# Residue replacements in a minibinder against a CxxC motif-containing protein

The target is a CxxC motif-containing protein from Spirochaetales.

Target sequence: MNDKKTFPMTCIICPMGCTMEVTTEGEGANRRVVSVTDNGCKRGPEYVEKELLNPTRTLTTTITVQNGDLTVVPVKTAGEVPKNMLLQCMEVIRRATVKAPIKTGDVLLHDILGTGVNVVSCARVNKK

Starting binder sequence: GRKIFEFEIPEDFDGDYFELVYDDNGRLVAIQVGFEISFEFDKNGKVKQIVAEEKISKERAKKILKEILKEIKQ

Structure prediction before any mutation:
């Protein structure tokens, strides 16, 4: 069984968009980054390690609005959550209902799933 | 209500589905594409707002919307 893999990755840390050569070893919880070459800056290897082993994302979606001039309001996480929690976050948000009025930037869900990240409104919704 | 459809979306998205969101009268009020884009519609069915991850331009989002709308009409 060959557990060493080499593949390209594009660094998105800066506008240069450097393509790096990444080598990993192992699978699952034992997976580790063995080498990163062709990085345009010293942050490239750090980005690779985070992205492959512990990726995080922001989340954009909608929440149902009660008594508003719109039925839903677009929302986003005010920060990144672990990528493996995105689906669970979506399920919490799908079941949530918030009351108008809503202003852009309002915290609509506090500390989603214990991540330390709030869900905030991306739009204004007036009361009906 | 929400309906989920599997969909071939760009490989840089974390989700491979889109979701149709309806009000209580059965009118389409939003489309959610993976975890990255929401489209909100006014009562006339026109796009009122697009909210997308920063890496996704509005032009790219509109192209994705066109493909989704073609898919659901079939």

All structures and binding changes described here are computed predictions rather than measurements.

## 1. K55R

Binder loop residue K55, which has no lasting target contact, becomes arginine. Predicted affinity is essentially unchanged, and the starting design remains the parent. Arginine keeps the charge and also finds no steady partner, which probably explains the tolerance.

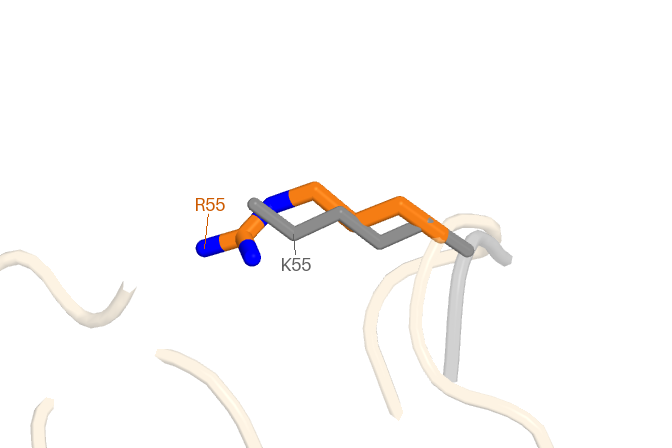
K55R, with no target residue near enough to draw; close-ups show old side chains in gray, new ones in orange and target residues in blue. Throughout, dashed lines are the polar contacts of just the one model drawn; the discussion ignores those that don't recur across predictions.

## 2. V29I, F35P and E40F

Binder V29 grazes target T71 and V72, and E40 rests on target P74. Binder F35 lies against target L59, L86, L87 and M90 and forms a backbone hydrogen bond with T60. Together, the replacements are expected to reduce affinity.

I29 meets target V72, and F40 covers target L70, V72 and P74. P35 keeps the backbone bond but loses target L59 and L87. Poorer coverage of this hydrophobic patch may contribute, although no replacement is isolated.

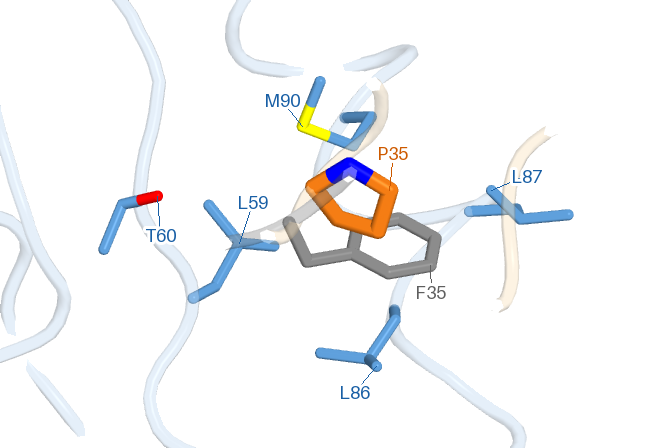
F35P beside target L59, T60, L86, L87 and M90.

## 3. E40K

This step reverses the charge of binder E40, which contacts target P74. A large predicted loss follows. The complex cannot be modelled reliably, so a poor tolerance for positive charge here is only an inference.

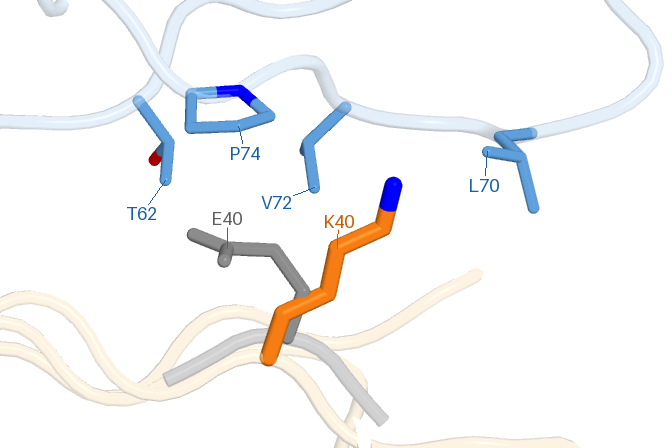
E40K with target T62, L70, V72 and P74.

## 4. D14E, E19Y and Q32H

Binder D14 forms salt bridges with target R57 and K83, as E19 does with target R94. Binder Q32 hydrogen-bonds to target T60 and T61. The combination is expected to reduce affinity sharply. No dependable binding arrangement emerges. Tyrosine cannot preserve a salt bridge, but its effect is inseparable from the other two.

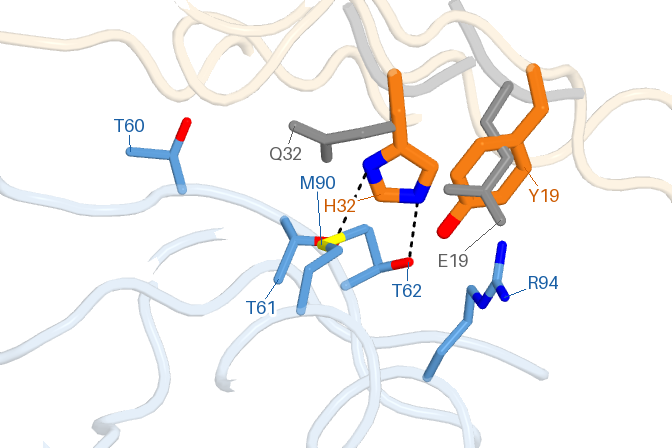
Q32H and E19Y near target T60, T61, T62, M90 and R94.

## 5. D14Y, V29F and F35N

In the parent, D14 pairs with target R57 and K83, V29 brushes target T71 and V72, and F35 covers the hydrophobic patch. The predicted loss is large, and the binder's placement becomes uncertain. Removing both an acidic partner and a nonpolar ring plausibly undermines neighboring anchors.

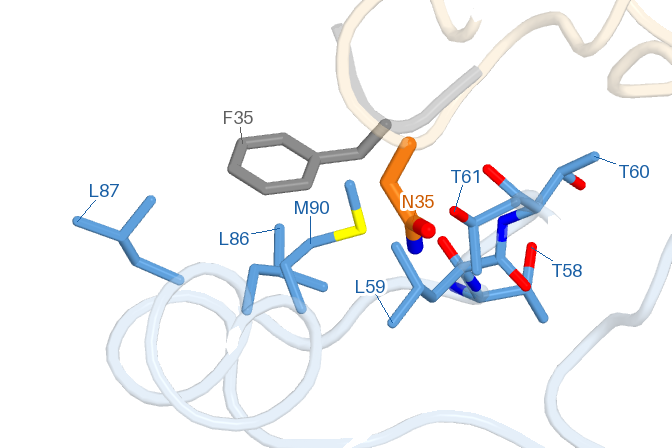
F35N, overlaid on the earlier design's pose, with target T58 to T61, L86, L87 and M90.

## 6. I4F, F35Y and S38T

Binder I4 skims target R94, F35 occupies the hydrophobic patch, and S38 lightly touches target T60 to T62 and P74. These replacements are expected to enhance affinity, and all three enter the new parent.

Y35 retains phenylalanine's contacts, while F4 has no steady partner. T38 hydrogen-bonds to target T60 and the T61 backbone and packs against P74. Threonine combines a hydroxyl with a strand-favoring branched shape, making it a plausible but unproven source of the gain.

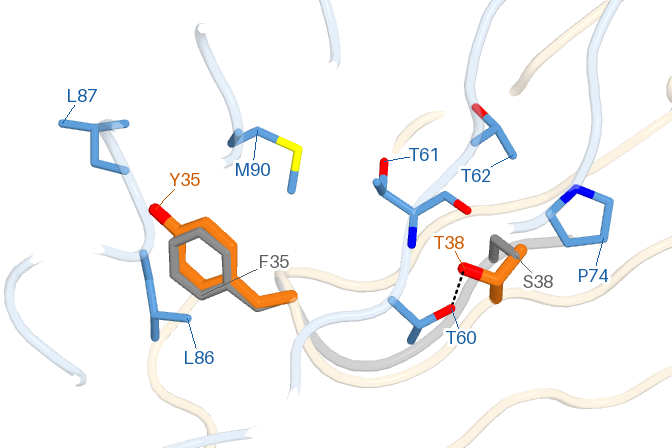
F35Y and S38T with target T60 to T62, P74, L86, L87 and M90.

## 7. Y35T, V51L and E53H

Binder Y35 sits on the hydrophobic patch, V51 contacts target T60 and C122, and E53 grazes target R57 and T58. The step brings a large predicted loss.

T35 loses target L59 and the backbone bond to T60, L51 loses target C122, and H53 rests on target R57. Threonine may be too small to substitute for the ring, though the other replacements could also matter.

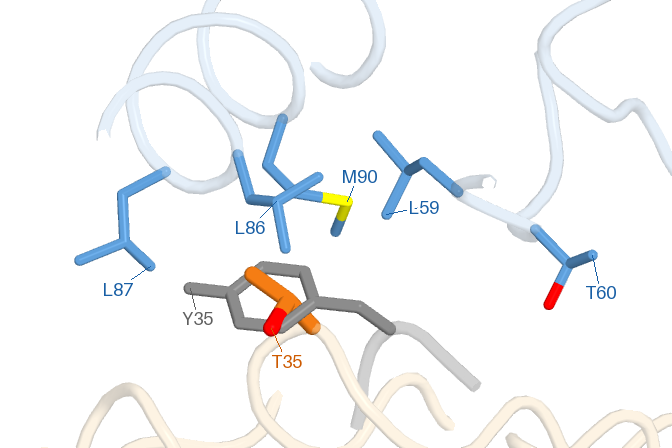
Y35T beside target L59, T60, L86, L87 and M90.

## 8. E36L

Leucine replaces binder E36, a strand residue in marginal contact with target T60. This is expected to reduce affinity greatly. L36 only skims target R57 and T60, while binder D14 loses packing against target K83 and L86, and Y35 against target L87. The effect may therefore be indirect, through a shift of nearby anchors.

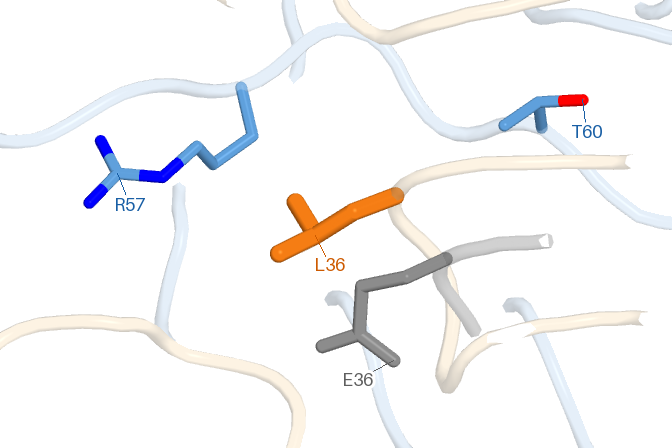
E36L with target R57 and T60.

## 9. Y35R

Binder Y35, lying against target L59, L86, L87 and M90, becomes arginine. The result is a large predicted loss, with no reliable model of the complex. A charged group is probably costly to bury among leucines and methionine.

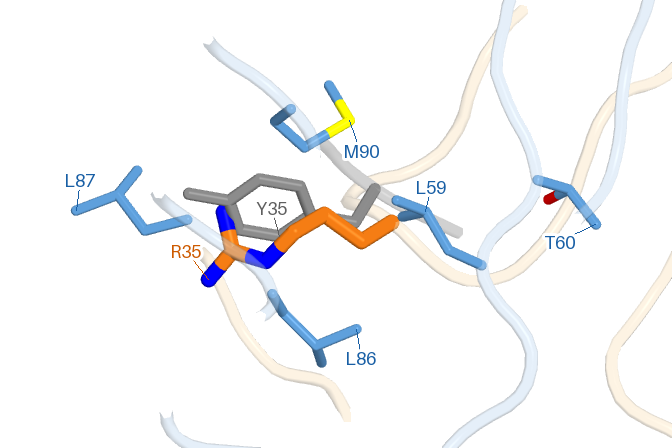
Y35R near target L59, T60, L86, L87 and M90.

## 10. K55I

In the current parent, K55 touches target I12. Replacing it with isoleucine is expected to reduce affinity substantially. The binding geometry is uncertain, so contacts offer no explanation. Since arginine is tolerated in step 1, this loop may prefer a long, positive side chain.

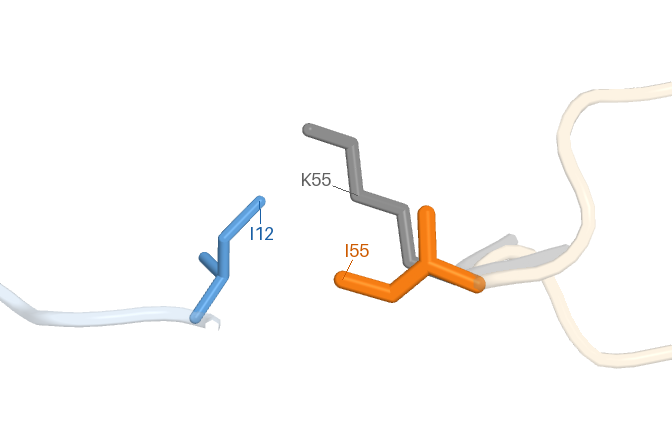
K55I beside target I12.

## 11. Y22N

Binder strand residue Y22, which only brushes target T71, becomes asparagine. A large loss is predicted. N22 has no persistent target contact, and binder Q32 loses its hydrogen bond to target T61, although the binder gains backbone bonds to target T60. These changes explain little; tyrosine may instead support the binder's fold.

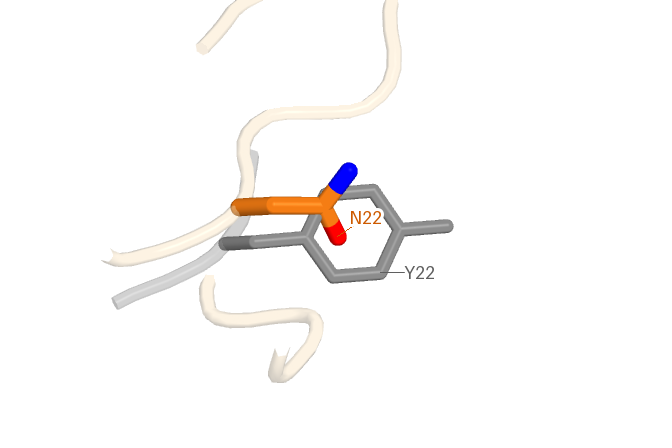
Y22N, with no target residue close enough to show.

## 12. E40I

Isoleucine replaces binder E40 against target P74. The replacement gives a predicted gain and is carried forward.

I40 keeps that contact. Binder F4, D23 and V51 gain packing against target R94, T71 and P74, respectively, while binder V21 loses target V72. A branched, nonpolar residue likely suits both the strand and the proline ring better than glutamate or lysine.

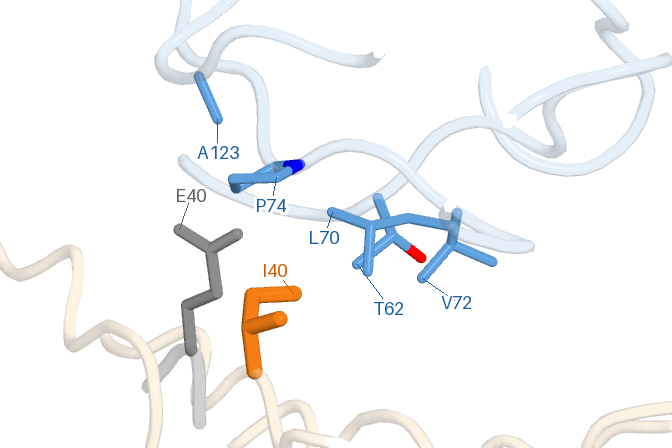
E40I with target T62, L70, V72, P74 and A123.

## 13. Q32N

Binder Q32 hydrogen-bonds to target T61 and the T60 backbone. Shortening it to asparagine is expected to enhance affinity, and this variant becomes the parent.

N32 bonds to target T61 and T62, and binder R2 adds a hydrogen bond to target T64. The shorter amide appears better aligned with this row of threonines.

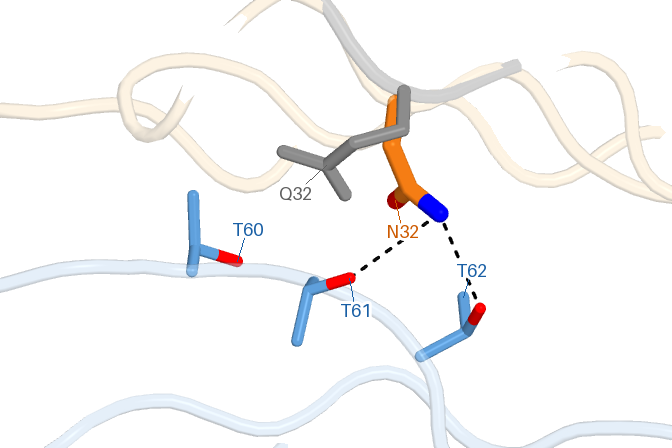
Q32N beside target T60, T61 and T62.

## 14. T38E

Binder T38, hydrogen-bonded to target T60 and the T61 backbone, becomes glutamate. The predicted loss is large.

E38 lies along target T60 to T62 and P74, keeping the bond to T61 but not to T60. Binder Q49 also loses its bond to the target C122 backbone. This site probably accommodates a small hydroxyl group better than a longer, charged side chain.

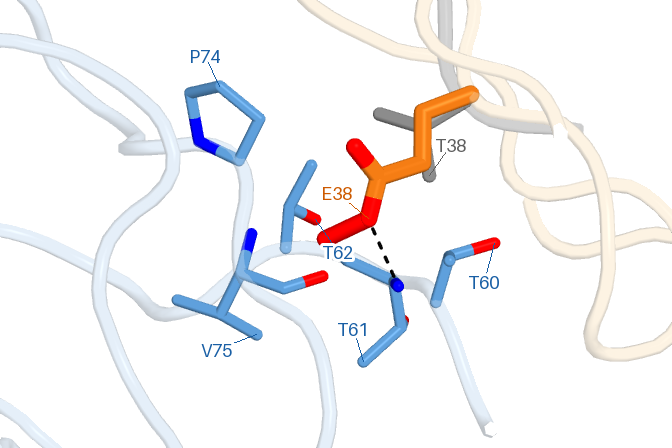
T38E with target T60, T61, T62, P74 and V75.

## 15. R2Q, D23Q and N32H

Binder R2 hydrogen-bonds to target T62 and T64, D23 rests on target T71, and N32 bonds to target T61 and T62. Changing all three is expected to reduce affinity.

Q23 preserves its contact, but Q2 disengages and H32 merely packs against target T62. The missing hydrogen bonds are a likely cause, though the individual shares are unknown.

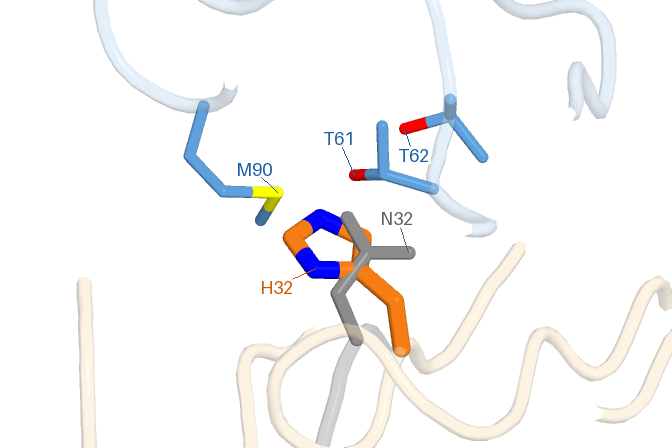
N32H near target T61, T62 and M90.

## 16. E36F, I37V and K48G

Binder E36 and I37 graze target T60, and K48 grazes target L70. The replacements produce a predicted loss.

F36 and V37 remain peripheral, and G48 has no steady contact. Binder N32 loses its bond to target T61, and binder F4 and D14 lose packing against target R94 and L86. A disturbed binder sheet is one possibility, since glycine generally destabilizes strands.

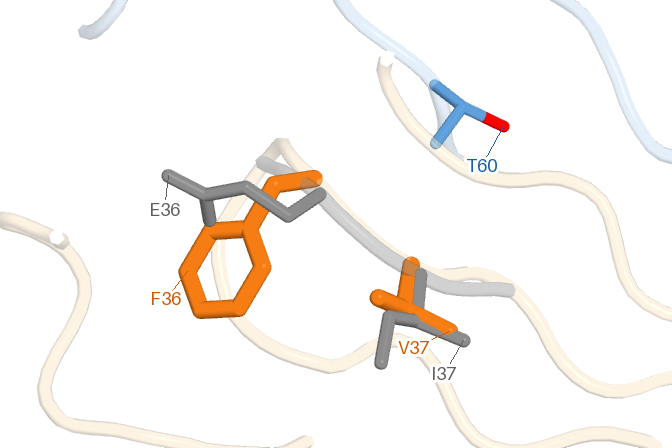
E36F and I37V beside target T60.

## Final design and target preferences

The best design comes from step 13 and carries I4F, Q32N, F35Y, S38T and E40I. Its interface is modelled with confidence, and its predicted gain over the start is large.

Final binder sequence: GRKFFEFEIPEDFDGDYFELVYDDNGRLVAINVGYEITFIFDKNGKVKQIVAEEKISKERAKKILKEILKEIKQ

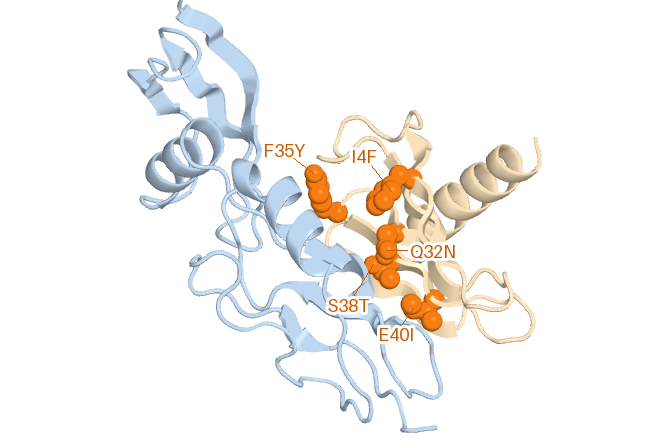
The final complex, with the target in pale blue, the binder in pale orange and side chains that differ from the start as orange spheres.

The predictions favor hydrogen-bonding partners along the target's threonine-rich strand: arginine at binder position 2, a short amide at 32 and a small hydroxyl residue at 38. They also favor an aromatic ring at 35 over target L59, L86, L87 and M90, and a branched nonpolar residue at 40 against target P74. The best design retains binder D14 paired with target R57 and K83, and binder Q49 and V51 beside target C122.

The clearest replacements to avoid are arginine at binder position 35, glutamate at 38 and lysine at 40; histidine at 32 appears only in unfavorable combinations. The predictions also favor keeping binder Y22, E36 and a positive residue at 55, where single replacements can bring large predicted losses despite little direct contact with the target.